Recognition of a GntR family regulator by an antibody Fv

A glutamate projects from a helix of the target, a GntR family transcriptional regulator from Bacillota. It has an arginine for a neighbour and an isoleucine one turn further along, and nearby lie a lysine-bearing loop and a cluster of hydrophobic side chains.

The target sequence was: MFSIDTRGDKPIYEQIIDNIKELSVKGILKTNDKLPSIRELAGILTVNPNTVSKAYQELERQKVIETIRGRGTFMCEIKSSEIDVERLKKTMEKLKDICIELSHMGFDKNKIIEEIENIYKEIKKED

The starting antibody Fv was: VH: QVQLVQSGAEVKKPGESVKVSCKASGYTFTTYLMHWVRQAPGQGLEWMGWILETLLLFQYNEKFKGRVTITADKSTSTAYMELSSLRSEDTAVYYCARTDSDIMYWGQGTTVTVSS VL: DIQMTQSPSSLSASVGDRVTITCKASQNIDSYLAWYQQKPGKAPKLLISSASSLQSGVPSRFSGSGSGTDFTLTISSLQPEDFATYFCQQGLTAQLTFGQGTKVEIK

A model of the two together, with the target as the first chain:
């Protein structure tokens, strides 16, 4: 479910990015689906249009979405040849940091793997 | 070209429910926000809610106290608005409406009459 | 909730008259305002979007102005087909709100 927490630590534009990616991974947003315009989404979420614009710009930089002048903004197909190697490296370092922190909290390897399995049970592609 | 065709007029008794359909053609149904708006005789326009199936979002006007349910069927390109526990005050013309940036497309309206 | 207040609620005018309808928003809505014309038994017809942008096929005698909280629809020379009810609508948020309407009648 798409949701924004205006009182949390996480910047709203990052929340927009994360929600769109989650819907894509779950198969709810499919390749070539049209997203709302910046103005429409800002009105839906009751946020500044510049915040939505920032989120869309970053999603476009990451090749998650594509804007076609006069047509709108669409979900992209993810291709292996388009993987951002630096982003992958940074993301793997974040995974390492998370695993270290969880280990300090008493979550051993087996508990961490169990939670990963639970996360993937929540993530499923539509047919 | 965008077309929104609504179901026909309904006559209902107080306490019953009505479900109005709005079949869309001429665009990709799930990618645009669909509003429902009603107009009682001689009155202004009243927003009831919207659905955006692409993001699994919807919002209802609190005035209806949970009596309204807005849904969509992607396979038939049809949006639905159901209003339960009907009262005589619910007699109105019900419209579906879709926005595309600065253009709004309206259905032809569905007259719902609630009488004993 | 953004409230839209129109005035007048009704007016009587003759063909050729200049007609002015105002709309006030309860908070700043920038230029996210639309004007609609509605005739009996018909769905609303969009006349003006973004406060001042005239829609394709709408006669040039219709014009809109304003920004922020105060907006105006003007019909420079009223024609027989212009006798109808006119509504403003805020488009800043997806929770659509409409003015109460202004009925323009033959004098």
């Amino acid at each position: 479910m798409f949701s924004i927490d205006t009182r949390g630590d996480k910047p709203i534009y990052e929340q927009i990015i994360d929600n769109i990616k989650e819907l894509s991974v779950k198969g709810i947003l499919k390749t070539n689906d049209k997203l709302p315009s910046i103005r429409e989404l800002a009105g839906i979420l009751t946020v500044n249009p510049n915040t939505v614009s920032k989120a869309y710009q970053e999603l476009e930089r990451q090749k998650v979405i594509e804007t076609i002048r006069g047509r709108g903004t669409f979900m992209c197909e993810i291709k292996s040849s388009e993987i951002d190697v630096e982003r992958l490296k940074k993301t793997m370092e974040k995974l390492k940091d998370i695993c270290i922190e969880l280990s300090h909290m008493g979550f051993d390897k087996n508990k961490i793997i169990e939670e990963i399995e639970n996360i993937y049970k929540e993530i499923k592609k539509e047919d | 070209q965008v077309q929104l065709v609504q179901s026909g007029a309904e006559v209902k008794k107080p306490g019953e429910s009505v479900k109005v359909s709005c079949k869309a053609s001429g665009y990709t149904f799930t990618t645009y926000l669909m509003h429902w708006v009603r107009q009682a005789p001689g009155q202004g326009l009243e927003w009831m809610g919207w659905i955006l199936e692409t993001l699994l979002l919807f919002q209802y006007n609190e005035k209806f106290k949970g009596r309204v349910t807005i849904t969509a069927d992607k396979s038939t390109s049809t949006a639905y608005m159901e209003l339960s526990s009907l009262r005589s005050e619910d007699t109105a013309v019900y419209y579906c409406a879709r926005t595309d940036s600065d253009i709004m497309y309206w259905g032809q309206g569905t007259t719902v009459t609630v009488s004993s | 909730d953004i409230q839209m207040t129109q005035s007048p609620s009704s007016l009587s005018a003759s063909v050729g008259d200049r007609v002015t309808i105002t709309c006030k928003a309860s908070q700043n809505i920038d230029s996210y305002l639309a004007w609609y014309q509605q005739k009996p038994g018909k769905a609303p017809k969009l006349l003006i979007s973004s406060a001042s942008s005239l829609q394709s096929g709408v006669p040039s005698r219709f014009s809109g102005s304003g920004s922020g909280t105060d907006f105006t629809l003007t019909i420079s020379s009223l024609q027989p087909e212009d006798f109808a009810t006119y509504f403003c609508q805020q488009g800043l948020t997806a929770q659509l709100t409409f003015g109460q309407g202004t009925k323009v009648e033959i004098k």

Binder residues are marked HC (heavy chain) or LC (light chain) and numbered sequentially along each chain; residues without a chain label belong to the target. All structures and outcomes here were computed, and no affinity was measured. Each mutant was compared with the parent sequence, meaning the best design up to that point.

The first mutant was HC Ser101→Trp/LC Ala94→Met. HC Ser101, in CDR-H3, grazed Arg39 and Glu40, while LC Ala94, in CDR-L3, lay against Ile44 and formed a main-chain hydrogen bond with the backbone of Gly43. Judged against the parent sequence, the mutant's predicted hold on the target was looser. No reliable complex emerged. Either large side chain may have crowded the helix, and neither was kept.

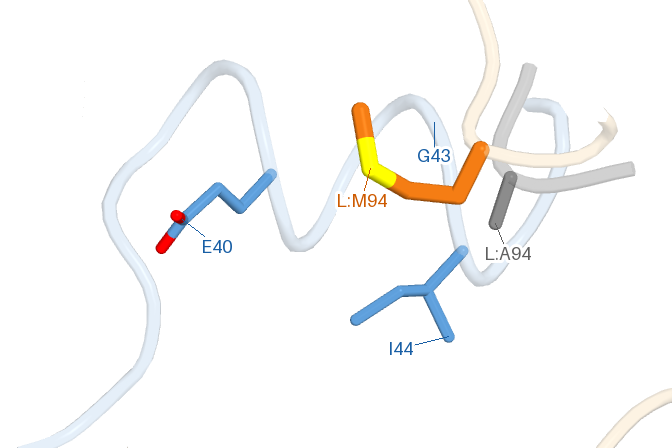
LC Ala94→Met beside target Glu40, Gly43 and Ile44, with the old side chain gray, the new one orange and target residues blue. These views use one predicted model apiece and draw its polar contacts as dashes; the text follows the consensus of the predictions, so the two can differ.

In HC Leu33→Thr/LC Thr93→Ile, the CDR-H1 leucine had rested on Ile44 and the CDR-L3 threonine had brushed Gly43. This mutant was predicted to gain a great deal of affinity. HC Thr33 hydrogen-bonded to Glu40 through both its backbone and its side chain, and LC Ile93 packed against Thr46. A small hydroxyl-bearing residue plausibly suited the carboxylate better than leucine had, although the two contributions could not be separated. Both mutations entered the parent sequence.

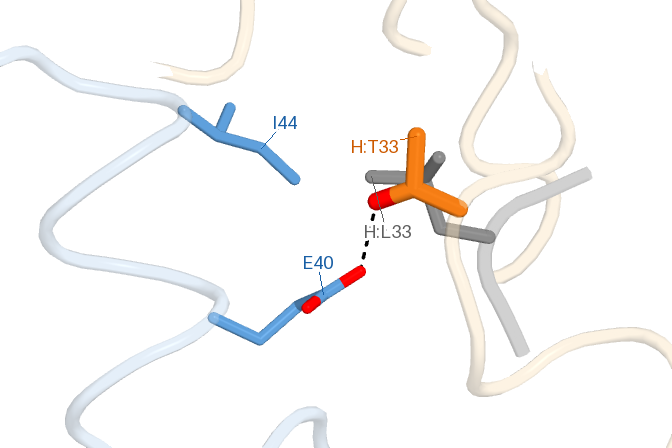
HC Leu33→Thr with target Glu40 and Ile44.

HC Leu55→Phe/LC Tyr32→Glu altered a CDR-H2 leucine nestled among Phe2, Leu23, Leu29 and Pro36, and a CDR-L1 tyrosine lying against Arg39. Introducing the pair decreased the predicted affinity, and it was dropped. HC Phe55 kept the leucine's partners and also reached Ile20, Leu35 and Leu41. LC Glu32 formed a salt bridge with Arg39, but the backbone of LC Gly91 lost its hydrogen bond to that arginine. The added contacts may not have repaid the loss of that bond and of the tyrosine's packing.

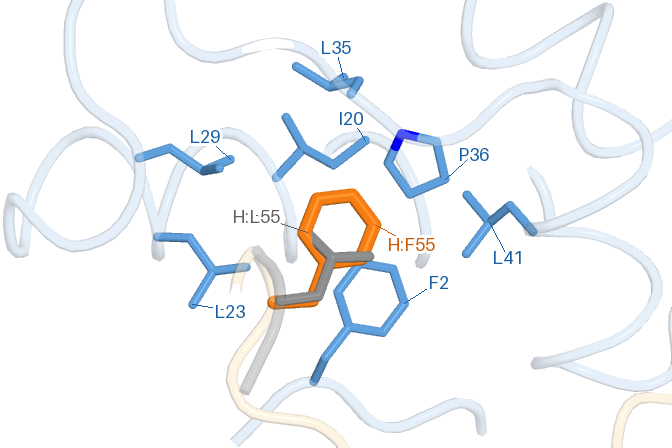
HC Leu55→Phe among target Phe2, Ile20, Leu23, Leu29, Leu35, Pro36 and Leu41.

HC Thr33→Ile/HC Ser101→Tyr replaced the threonine bonded to Glu40 and the serine that skimmed Ser37, Arg39 and Glu40. Interaction with the target was predicted to be strongly disfavoured, and the parent sequence stood. The mutant could not be placed with confidence. Isoleucine lacks the hydroxyl that served Glu40, and tyrosine, like tryptophan earlier, may have been too large for HC position 101.

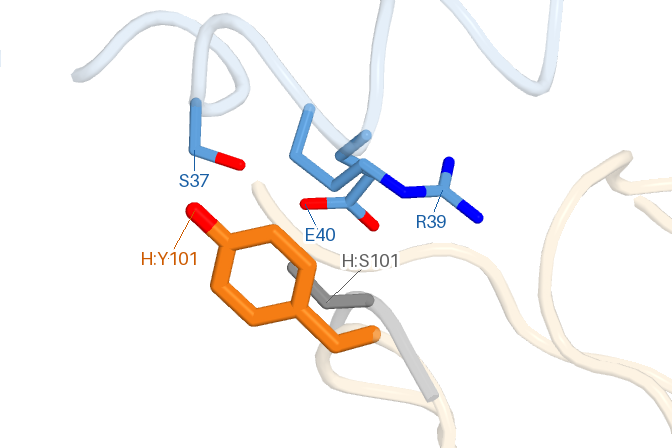
HC Ser101→Tyr near target Ser37, Arg39 and Glu40.

The single mutation HC Leu56→Phe changed a CDR-H2 residue that leaned on Ile28. The modelled grip on the target was looser than that of the parent sequence, so leucine stayed. The ring still met Ile28, but neighbouring HC Leu55 lost contact with Leu23, suggesting that the extra bulk shifted the loop within the hydrophobic cluster.

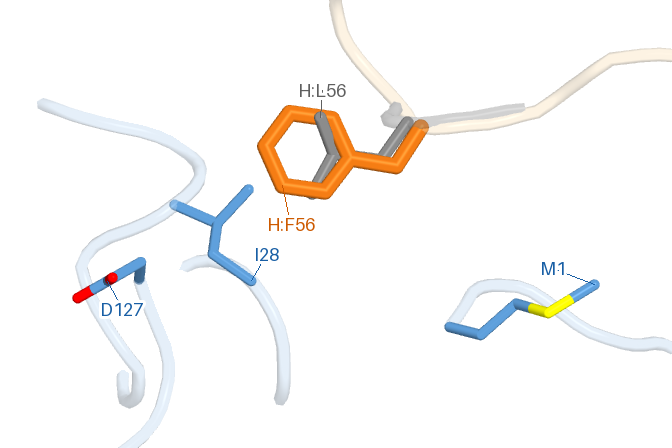
HC Leu56→Phe with target Met1, Ile28 and Asp127.

HC Thr30→Ser/HC Thr99→Ser removed a methyl group at each position. HC Thr30, in CDR-H1, had no consistent partner on the target, whereas HC Thr99, in CDR-H3, hydrogen-bonded to Glu40. The mutant was expected to gain affinity and became the parent sequence. HC Ser99 preserved the bond to Glu40, HC Ser30 still had no lasting contact, and the backbone bond from HC Thr33 to Glu40 disappeared. These contacts did not explain the gain.

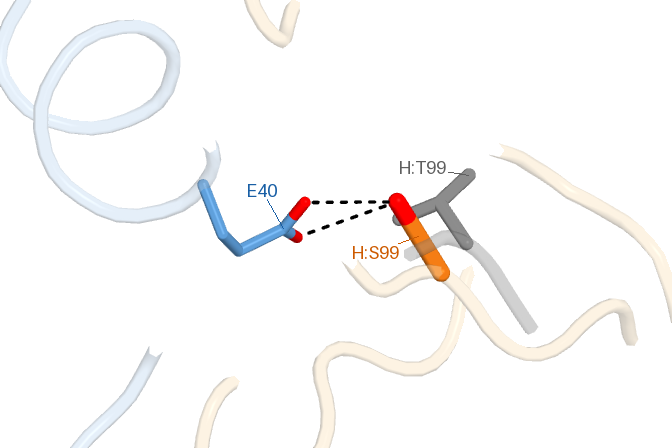
HC Thr99→Ser beside target Glu40.

LC Ile93→Gly/LC Ala94→Leu changed adjacent CDR-L3 residues, the isoleucine on Thr46 and the alanine against Gly43 and Ile44. Introducing them sharply decreased the computed affinity, and both were discarded. No dependable binding geometry was found. Glycine gave up the side chain that met Thr46 and may have loosened the loop, while leucine may have obstructed the close backbone approach to Gly43.

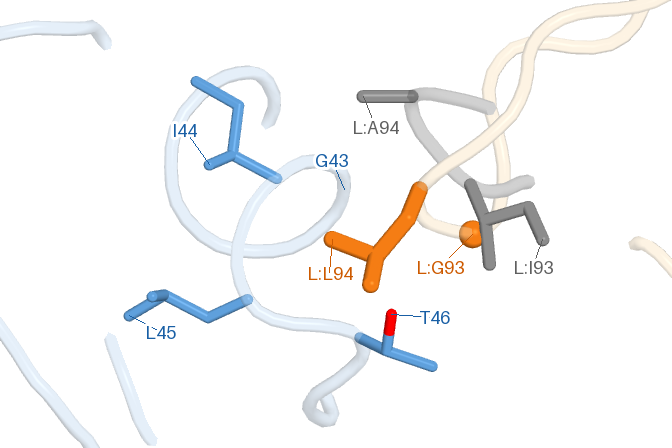
LC Ile93→Gly/LC Ala94→Leu along target Gly43, Ile44, Leu45 and Thr46.

HC Asp102→Trp replaced a CDR-H3 residue that made no regular contact with the target. In this mutant, binding was predicted to be heavily disfavoured, and aspartate was retained. The tryptophan only grazed Arg39, which left the size of the loss unexplained. The aspartate may have supported the loop's shape, or offered a favourable charge in the vicinity of the arginine.

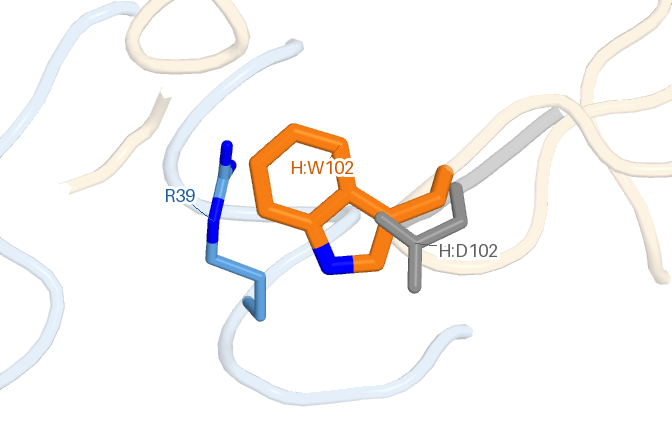
HC Asp102→Trp near target Arg39.

HC Tyr32→Trp/LC Tyr32→Met exchanged a tyrosine in each chain, the first hydrogen-bonded to Lys34 and the second packed against Arg39. Relative to the parent sequence, the predicted hold was far looser, and the pair was set aside. HC Trp32 made only glancing contact with Lys34 and Glu40, though LC Met32 still lay on Arg39. HC Ser99 lost its bond to Glu40, and HC Ser101 lost both its bond to Ser37 and its packing on Arg39. One or both mutations apparently disturbed the seating of CDR-H3.

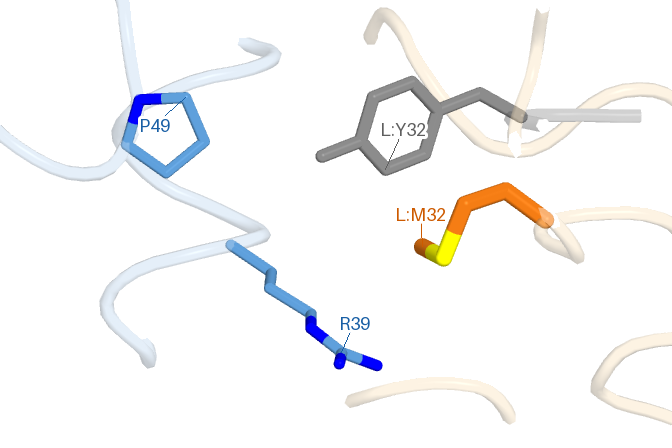
LC Tyr32→Met with target Arg39 and Pro49.

HC Tyr32→Glu/HC Leu52→Val changed the same partner of Lys34 along with a CDR-H2 leucine that touched Pro36 and Ile44. The mutant was predicted to lose much affinity and was not carried forward. Its position on the target was uncertain. Glutamate might have complemented Lys34, but it could also have repelled Glu40, and valine may have been too short to span the leucine's contacts.

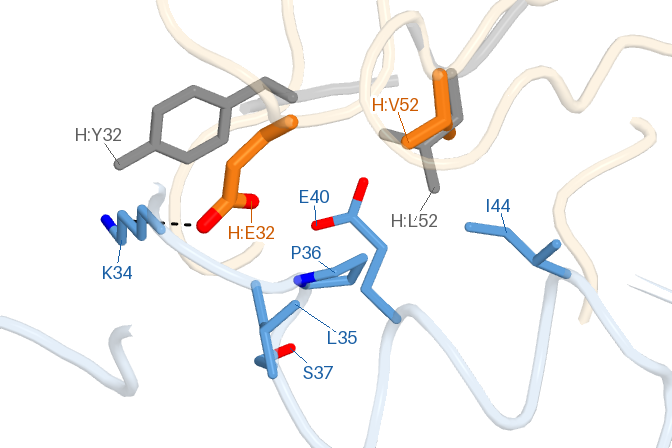
HC Tyr32→Glu/HC Leu52→Val facing target Lys34, Leu35, Pro36, Ser37, Glu40 and Ile44.

LC Leu92→Tyr/LC Ala94→Ser involved CDR-L3 residues whose backbones bonded to Arg39 and Gly43, respectively, with the alanine also touching Ile44. Introducing these mutations greatly decreased the predicted affinity, so the parent sequence was unchanged. No trustworthy complex was obtained. Serine is small but polar, and may have been a poor neighbour for Ile44; alternatively, tyrosine may have displaced the loop's backbone.

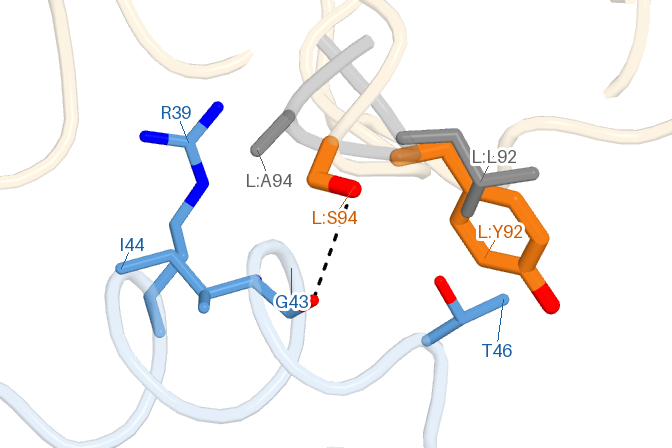
LC Leu92→Tyr/LC Ala94→Ser beside target Arg39, Gly43, Ile44 and Thr46.

HC Leu52→Val/LC Tyr32→Arg shortened the leucine on Pro36 and Ile44 and replaced the tyrosine on Arg39. Association with the target was computed to be strongly disfavoured, and neither mutation survived. The arrangement of the complex again remained unresolved. Repulsion between the new arginine and Arg39 was a plausible cause, but the valine was shared with an earlier poor mutant and could equally have been responsible.

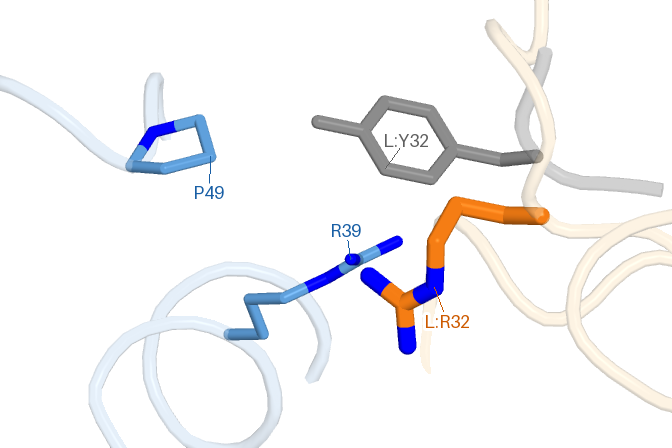
LC Tyr32→Arg near target Arg39 and Pro49.

HC Thr31→Gly removed a CDR-H1 side chain that rested against Lys34. Compared with the parent sequence, the predicted hold on the target was firmer, and the glycine was adopted. Its backbone hydrogen-bonded to the backbone of Lys34, as did the side chain of HC Ser30. HC Asp100 gained a salt bridge with the lysine, while HC Tyr32 gave up its hydrogen bond there. Losing the threonine probably let the two main chains approach more closely.

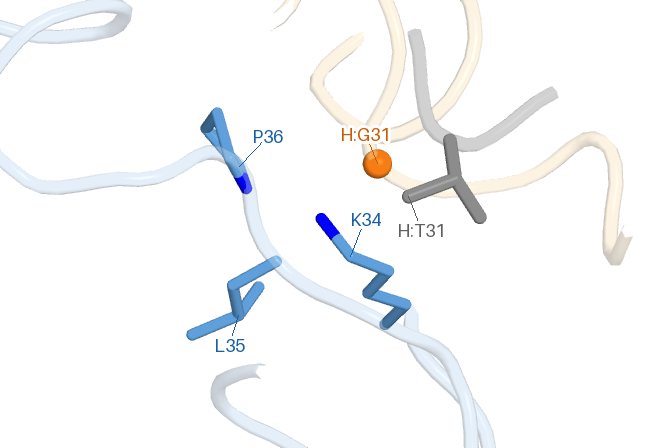
HC Thr31→Gly against target Lys34, Leu35 and Pro36.

HC Asp100→Gly removed the CDR-H3 carboxylate that paired with Lys34 and bonded to the backbone and side chain of Ser37, but also sat close to the like charge of Glu40. The mutant was expected to lose affinity, and aspartate was kept. The glycine backbone bonded to Glu40 and HC Tyr32 recovered its bond to Lys34, yet HC Ser101 lost its interactions with Ser37, Arg39 and Glu40. The aspartate's network evidently outweighed any repulsion.

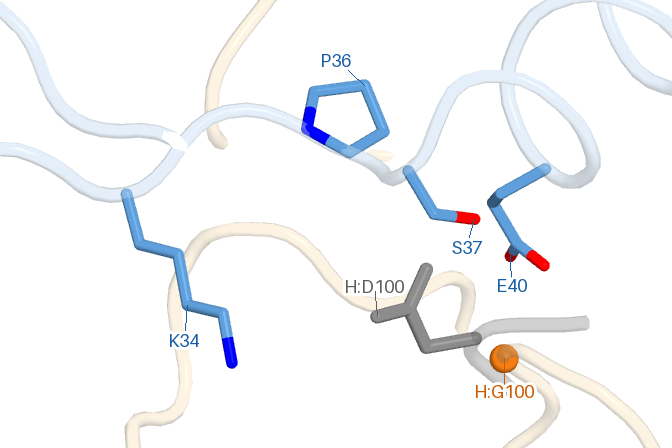
HC Asp100→Gly with target Lys34, Pro36, Ser37 and Glu40.

The best design overall carried HC Thr30→Ser/HC Thr31→Gly/HC Leu33→Thr/HC Thr99→Ser/LC Thr93→Ile. It had a confidently modelled interface and was predicted to bind far better than the starting Fv.

Its sequence was: VH: QVQLVQSGAEVKKPGESVKVSCKASGYTFSGYTMHWVRQAPGQGLEWMGWILETLLLFQYNEKFKGRVTITADKSTSTAYMELSSLRSEDTAVYYCARSDSDIMYWGQGTTVTVSS VL: DIQMTQSPSSLSASVGDRVTITCKASQNIDSYLAWYQQKPGKAPKLLISSASSLQSGVPSRFSGSGSGTDFTLTISSLQPEDFATYFCQQGLIAQLTFGQGTKVEIK

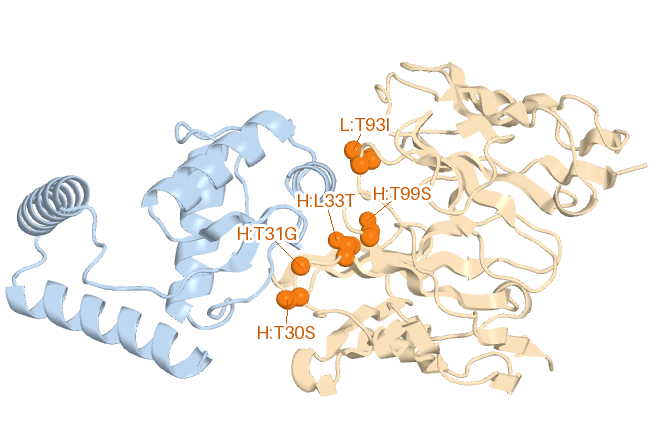
The final complex, with the target pale blue, the binder pale orange and side chains that differ from the start as orange spheres.

For this target, the predictions favoured small polar residues around Glu40, with the hydroxyls of HC Thr33 and HC Ser99 and the backbone of HC Ser101 supplying hydrogen bonds. At the loop bearing Lys34, they favoured glycine at HC position 31 for backbone pairing, and aspartate at HC position 100 to link Lys34 and Ser37. HC Ser30 and HC Tyr32 also met Lys34, and framework HC Lys74 paired with Asp33.

The nonpolar surface was best served by the side chains already present: HC Leu55, HC Leu56 and HC Leu57 on the cluster around Phe2, Leu23 and Ile28, and HC Trp50, HC Leu52 and LC Ala94 on Ile44, joined there by HC Thr33. Arg39 was held by the ring of LC Tyr32 and the backbones of LC Gly91 and LC Leu92, while the LC Ala94 backbone paired with Gly43. The LC Ile93 contact with Thr46 was not a steady feature of the final model.

The predictions argued against aromatic bulk at HC positions 56 and 102, and against removing HC Asp100. They also disfavoured every mutant that enlarged HC Leu55 or HC Ser101, shortened HC Leu52, or replaced LC Ala94 or either chain's Tyr32, although these changes were only tested in pairs.